User: The target is a KTSC domain containing protein from an uncultured Caudovirales phage.

Target sequence: MAIKKAIPTDIYDEDGNMIRIEFHDGSGEHILDALWDDRDEQTSENRTEFRKWAYHMMMQKDYKVDM

Starting nanobody: EVQLVESGGGLVQPGGSLRLSCAASGRTDSINYVGWFRQAPGKGRELVASILQDGDSTYYPDSVEGRFTISRDNAKRMVYLQMNSLRAEDTAVYYCAAAEEDPYGRAIMYWGQGTQVTVSS

The two are predicted to dock like this:
């Protein structure tokens, strides 16, 4: 079976606030966007935790998350 | 638009058990991924259990495998974490987490407010 890749792209607004992480496969097709809940405080720690969570979600969906 | 509220935290002796609950409200029908994270003082959040409903899979890191069990009751909109054989290092604030997926490939990532678990003699 072919390995399913998920390639993340972090999207921020003009002020540096995390908006979402876009995941595309190895051929450039869209898989999923992980969206920031705007009720959450924008801190460096929280952005790191959001990214970790989004990656765990994709890995549990049988993707290899690849930068 | 989804709200998560944890309960069931408390003080427990080493070797004890505790069951955490997470009540989800709002538009919960599209929640496909649920999990529990914990955060000890001075540390980042650590995933301790998750369910992906599509594919019917669960995940546990080695640190809790065999001691913690995640479960979900969709009819009641509840997520549970059964924690057995508790140790001092399990002391943390425990957060419920959920991803609401729409048909357009977007998943909003929600956190609850947390519930404190303290394992101490």
């Amino acid at each position: 079976m072919a390995i399913k890749k998920a390639i993340p792209t972090d999207i921020y607004d003009e002020d540096g606030n995390m908006i979402r992480i876009e995941f595309h496969d190895g051929s450039g097709e869209h898989i999923l966007d992980a969206l920031w809940d705007d009720r959450d405080e924008q801190t460096s720690e929280n952005r790191t935790e959001f990214r970790k969570w989004a990656y765990h979600m994709m890995m549990q969906k049988d993707y290899k998350v690849d930068m | 638009e989804v709200q998560l509220v944890e309960s069931g935290g408390g003080l427990v002796q080493p070797g004890g058990s505790l069951r955490l609950s997470c009540a989800a409200s709002g538009r919960t029908d599209s929640i496909n991924y649920v999990g529990w994270f914990r955060q000890a003082p001075g540390k980042g959040r650590e995933l301790v259990a998750s369910i992906l409903q599509d594919g019917d899979s669960t995940y546990y890191p080695d640190s809790v495998e065999g001691r913690f069990t995640i479960s979900r009751d969709n009819a009641k909109r509840m997520v549970y974490l059964q924690m057995n054989s508790l140790r001092a290092e399990d002391t943390a604030v425990y957060y419920c987490a959920a991803a609401e997926e729409d048909p357009y490939g977007r998943a909003i990532m929600y956190w609850g407010q947390g519930t404190q678990v303290t394992v101490s003699s």

Reply: All structures and outcomes here are computed predictions, not experimental measurements.

User: Numbering each chain sequentially, what does the binder change Met109→Pro do?

Reply: Met109, in CDR3, touches target Ala34, Phe50, Trp53, Ala54 and Met57, and its backbone hydrogen-bonds to Leu35's. The mutant ranks higher and becomes the parent for further changes. The pose shifts: Pro109 rests on target Leu35 and Asp37, and binder Arg45 gains a salt bridge to target Asp40. Given the contacts lost, the gain has no obvious explanation.

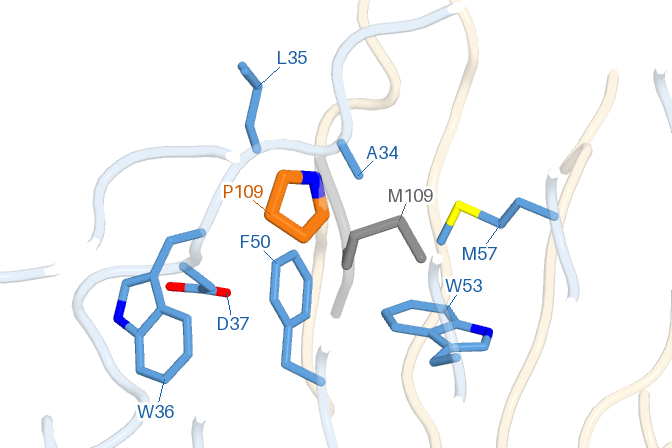
Met109→Pro near target Leu35, Asp37 and Trp53, with the old side chain gray, the new orange and target residues blue. These views use one predicted model apiece and draw its polar contacts as dashes; the discussion ignores those that don't recur across predictions.

User: What about Val34→Met with Asp54→Lys?

Reply: Val34 in CDR1 grazes target Trp53, and Asp54 in CDR2 grazes target Gln60. This pair ranks higher and is kept. Met34 stays peripheral, while Lys54 gains a backbone hydrogen bond to target Gln60 and a salt bridge to Asp62. Complementary charge probably helps, though neither change is isolated.

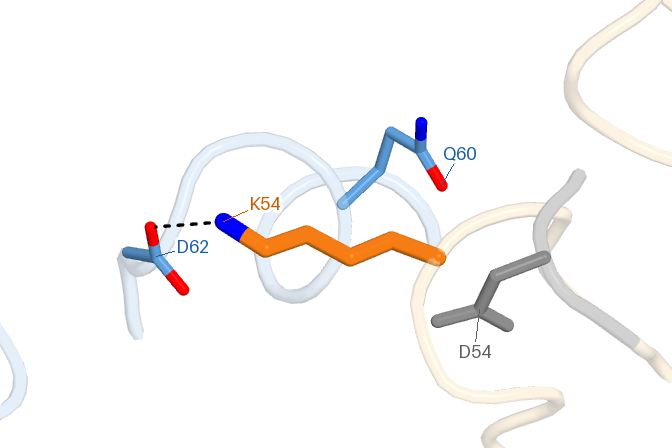
Asp54→Lys beside target Gln60 and Asp62.

User: And Tyr59→Leu with Ala107→Met?

Reply: Tyr59 in CDR2 touches target His56; Ala107 in CDR3 touches target Leu32 and pairs with the backbone of Asp33 and Leu35. The mutant ranks lower, so the parent stays. Those contacts survive and Met107 also reaches target Ala34 and Met57, leaving the drop unexplained.

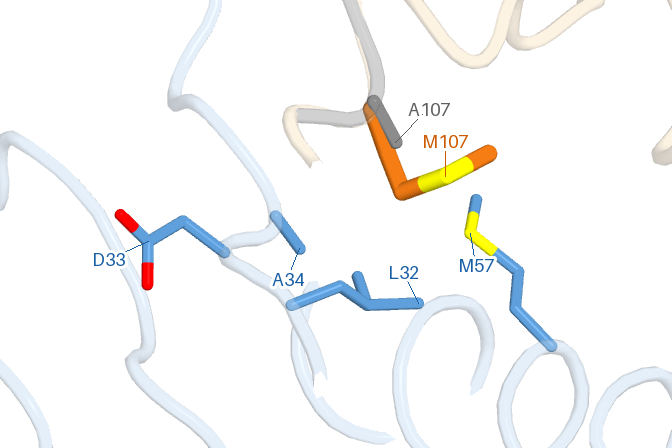
Ala107→Met among target Leu32, Ala34 and Met57.

User: How do Ser50→Gly and Ile51→Ser fare?

Reply: In CDR2, Ser50 hydrogen-bonds to target His56, which Ile51 only brushes. Together they rank far lower. Ser51 gains a backbone bond to that histidine, but Gly50 hardly reaches it, and binder Lys54 loses target Gln60. Removing a hydroxyl and a hydrophobic side chain may loosen CDR2.

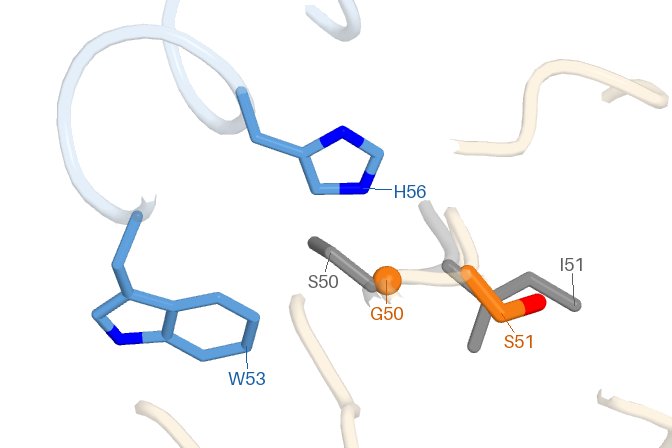
Ser50→Gly and Ile51→Ser near target Trp53 and His56.

User: What does Arg106→Pro do?

Reply: Arg106, in CDR3, lies against target Leu35. Proline ranks far lower, with no reliable placement of the binder. Its ring may distort the stretch that pairs with the target's strand.

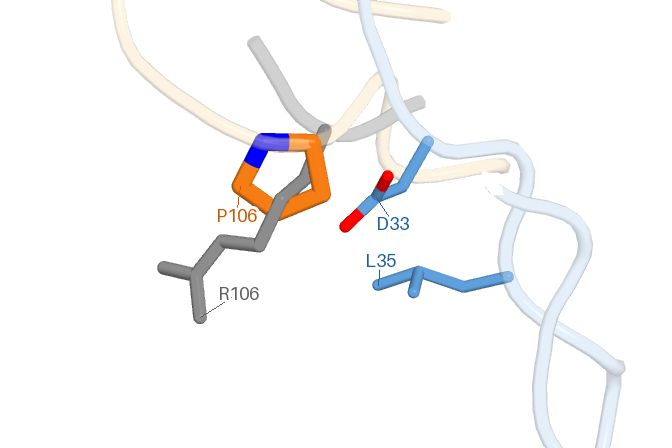
Arg106→Pro beside target Asp33 and Leu35.

User: And Leu52→Ser with Ala99→Phe?

Reply: Leu52 in CDR2 covers target His56, Met59 and Gln60; Ala99 in CDR3 meets target Trp53. The combination ranks lower. Phe99 adds target Ala34, Phe50 and Met57, but Ser52 keeps only Gln60, and binder Ser50 loses target His56. The CDR2 losses may outweigh the new packing.

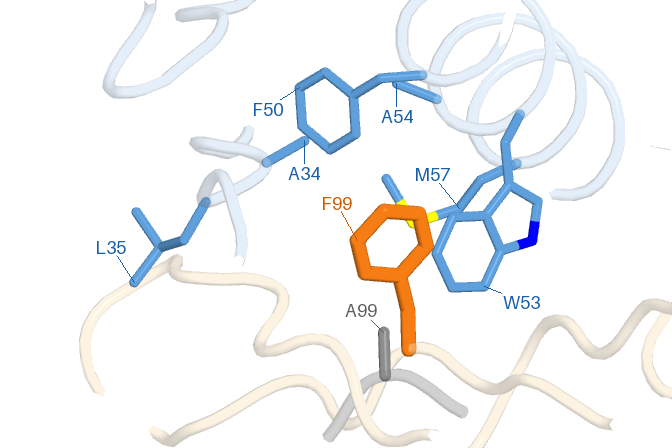
Ala99→Phe among target Ala34, Phe50, Trp53 and Met57.

User: What about Tyr59→Gln with Pro109→Gln?

Reply: Tyr59 contacts target His56, and Pro109 target Leu35 and Asp37. This mutant ranks far lower, and its pose is uncertain. Trading rings for flexible polar chains may cost packing at either site.

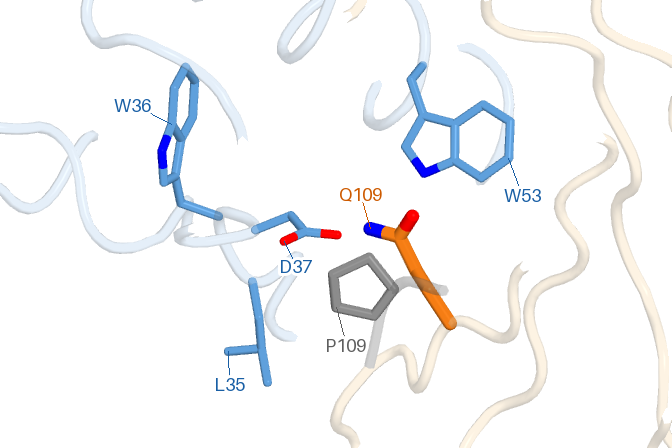
Pro109→Gln near target Leu35 and Asp37.

User: How does Arg106→Ile compare?

Reply: Arg106 rests on target Leu35, and isoleucine there ranks lower. That contact persists, while binder Asn32 loses its contact with target Gln60. A branched hydrophobe may suit this spot less than a polar residue.

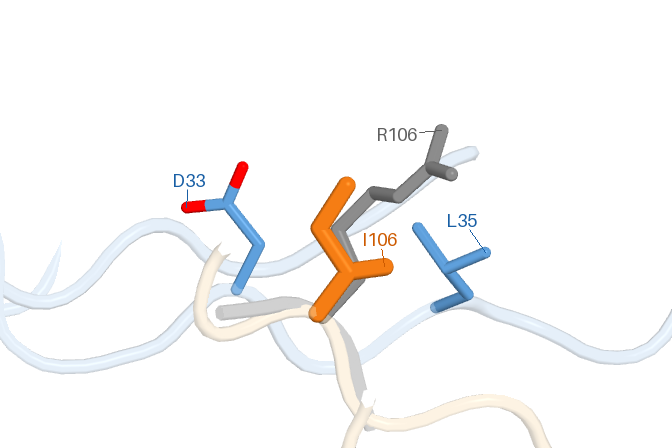
Arg106→Ile beside target Asp33 and Leu35.

User: And Ser57→Gln with Gly105→Ser?

Reply: Ser57 in CDR2 hydrogen-bonds to target His56; Gly105 in CDR3 bonds backbone to backbone with target Asp33. The pair ranks far lower and yields no dependable pose. Either site may be short of room.

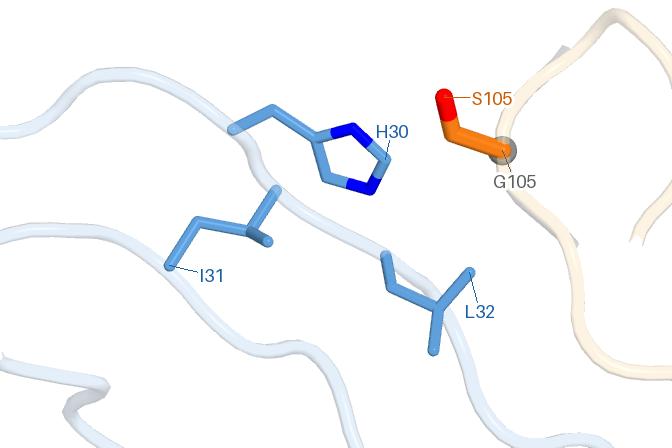
Gly105→Ser near target His30, Ile31 and Leu32.

User: What about Arg106→Lys?

Reply: With lysine replacing the arginine against target Leu35, the mutant ranks about level, and the parent stays. Lys106 keeps that contact and adds a salt bridge to target Asp33, perhaps too exposed to water to matter.

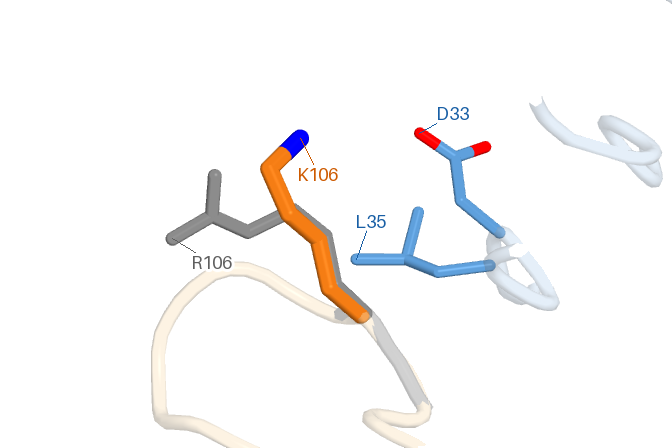
Arg106→Lys beside target Asp33 and Leu35.

User: What happens with Ala97→Trp?

Reply: Ala97, at the base of CDR3, touches target Trp53. The mutant ranks far lower, without a trustworthy pose. There is probably no space for another indole ring.

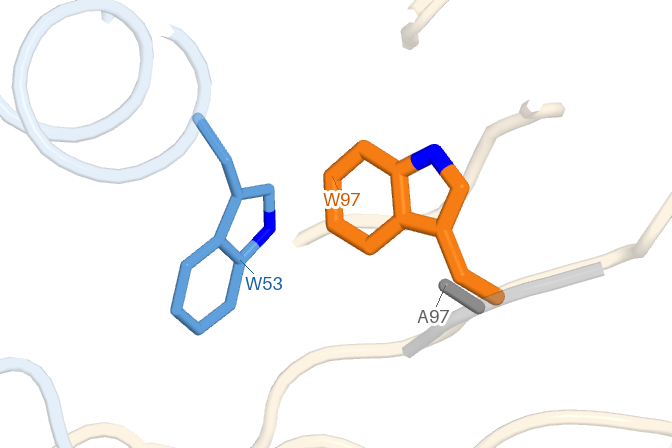
Ala97→Trp beside target Trp53.

User: And Asn32→Leu with Lys54→Glu?

Reply: Asn32 in CDR1 and Lys54 both touch target Gln60, and the lysine bridges to target Asp62. The result ranks lower. The new leucine reaches target Leu32, Met57 and Gln60, but Glu54 keeps only the backbone bond to Gln60. Replacing a salt bridge with like charges is a plausible cause.

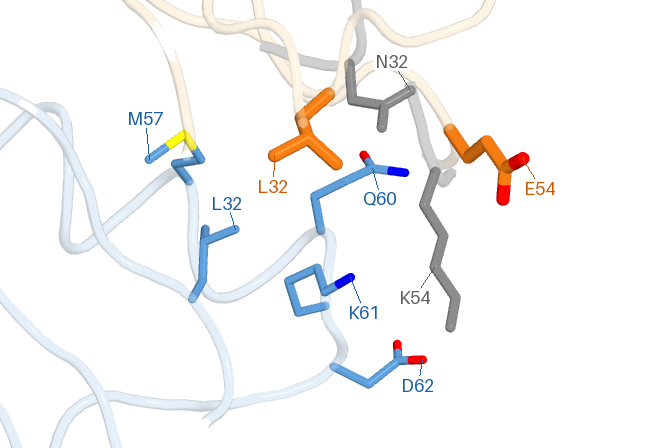
Asn32→Leu and Lys54→Glu near target Met57, Gln60 and Asp62.

User: What does Gly105→His do?

Reply: Gly105 pairs with the backbone of target Asp33. Histidine ranks far lower. It keeps that bond and touches target Leu32, but the pose shifts, costing contacts with target Met59 and Gln60. Like the serine-containing mutant, this suggests the loop needs glycine's small size or flexibility.

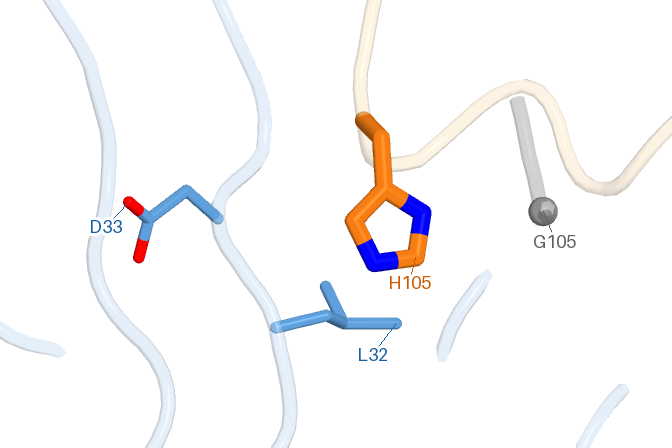
Gly105→His near target Leu32 and Asp33, with the old binder laid onto the new pose.

User: How about Gly35→Arg with Ala107→Leu?

Reply: Gly35 in CDR1 skims target Trp53, while Ala107 lies along target Leu32, Asp33 and Leu35. This mutant ranks far lower, with no convincing placement. Crowding is likely, though either change could be responsible.

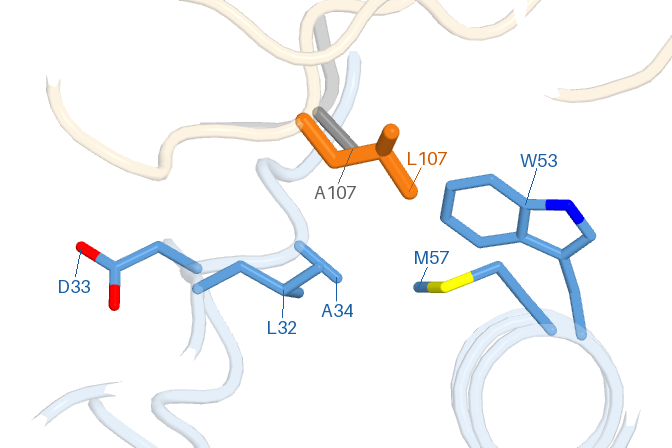
Ala107→Leu among target Leu32, Asp33 and Met57.

User: And Asn32→Ile with Tyr33→Gln?

Reply: In CDR1, Asn32 touches target Gln60, and Tyr33 touches target Leu32, Met57 and Gln60. The mutant ranks higher and becomes the parent. Ile32 meets target Met57 and Gln60; Gln33 lies against target Trp53 and Met57 and hydrogen-bonds to the tryptophan's backbone. Binder Gln53 also gains a bond to target Gln60. Hydrophobic packing and new hydrogen bonds may both contribute.

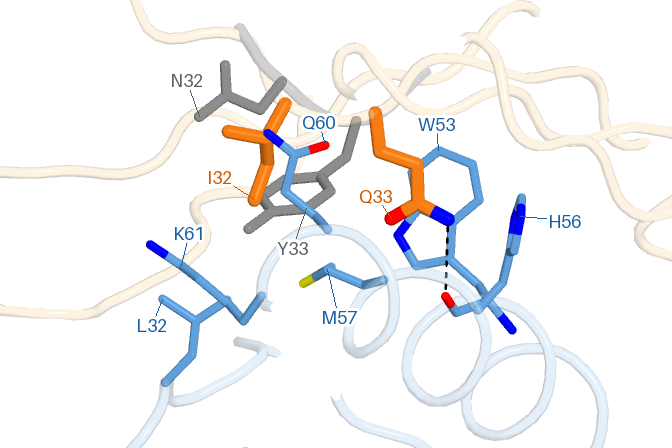
Asn32→Ile and Tyr33→Gln near target Trp53, Met57 and Gln60.

User: What about Tyr59→Glu with Arg106→Ser?

Reply: Tyr59 touches target His56, and Arg106 target Leu35. The ranking is essentially unchanged, so the parent stays. Both contacts persist, and binder Arg45 gains a salt bridge to target Asp40. Neither large side chain seems essential.

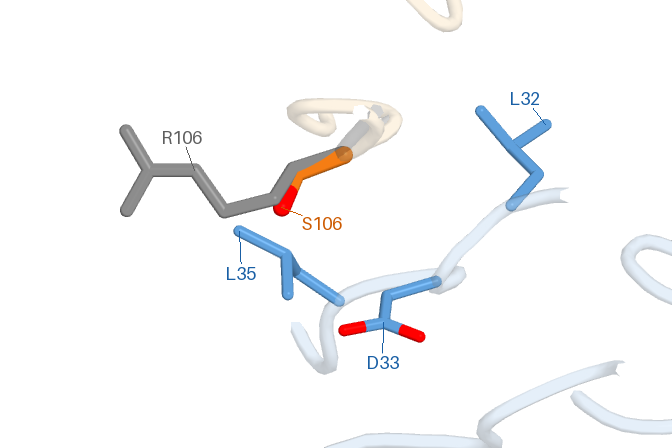
Arg106→Ser near target Leu32, Asp33 and Leu35.

User: And Gly35→Phe with Tyr59→Gln?

Reply: Gly35 scarcely reaches target Trp53; Tyr59 leans on target His56. The pair ranks far lower. Phe35 contacts target Trp53, His56 and Met57, and Gln59 bonds to target Gln60, but the pose shifts, removing Ile32's contacts and Gln33's hydrogen bond from the binder's interface. The phenyl ring may wedge CDR1 away.

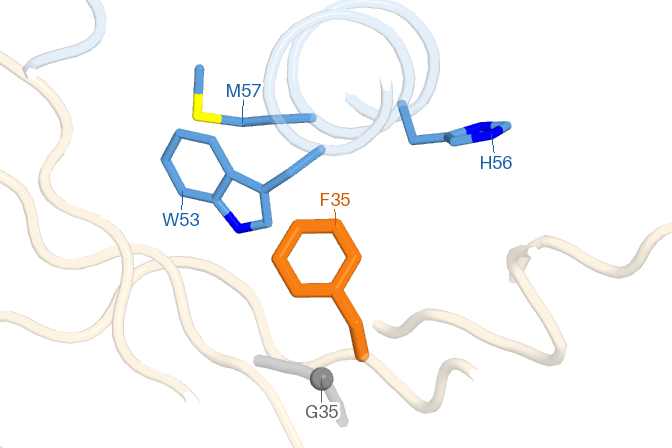
Gly35→Phe against target Trp53, His56 and Met57.

User: What does Ala97→Val do?

Reply: Ala97 sits against target Trp53. Valine ranks about the same and is not kept. It preserves that contact, and binder Phe37 gains one with target Glu49. The site apparently accepts a little extra bulk without benefit.

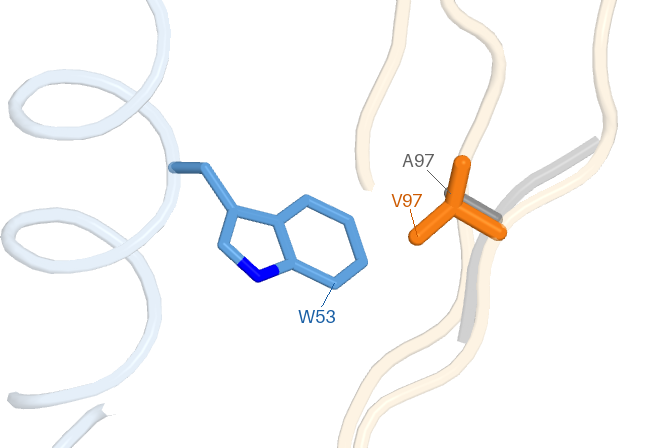
Ala97→Val beside target Trp53.

User: Which design is best overall, and what does this target want?

Reply: The best carries Asn32→Ile, Tyr33→Gln, Val34→Met, Asp54→Lys and Met109→Pro. It ranks far higher than the start, with a confidently predicted interface.

Final sequence: EVQLVESGGGLVQPGGSLRLSCAASGRTDSIIQMGWFRQAPGKGRELVASILQKGDSTYYPDSVEGRFTISRDNAKRMVYLQMNSLRAEDTAVYYCAAAEEDPYGRAIPYWGQGTQVTVSS

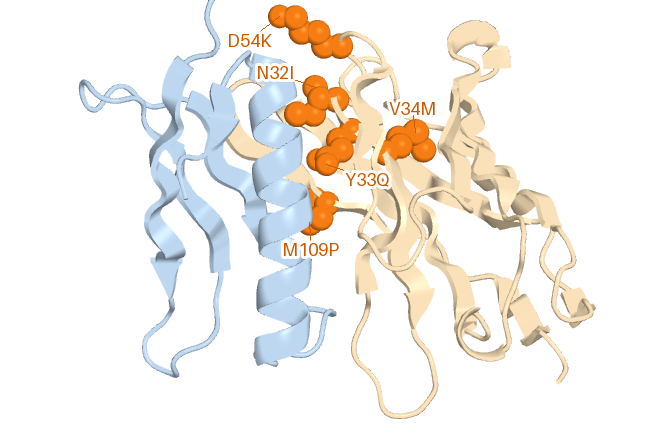
The final complex, with the target pale blue, the binder pale orange and side chains that differ from the start as orange spheres.

The predictions favor a binder that engages both a strand and a helix of the target. Along the strand, binder Gly105 and Ala107 supply backbone hydrogen bonds to target Asp33 and Leu35, with Pro109 resting alongside. Binder position 106 accepts arginine, lysine or, in a paired change, serine; isoleucine and especially proline are disfavored.

On the helix, the predictions favor small binder residues at 35 and 97 around target Trp53, with hydrophobic Ile32 and hydrogen-bonding Gln33 over target Met57. Binder Ser50 and Ser57 offer hydroxyls to target His56, binder Leu52 covers the neighboring surface, and positively charged Lys54 complements target Asp62.

They argue against large side chains at binder positions 97 and 105 and, less certainly because the changes come in pairs, against bulk at 35 or 107, an acid at 54, or trimming Ser50 or Leu52. Extra contacts from a bigger residue tend not to pay when existing ones are lost.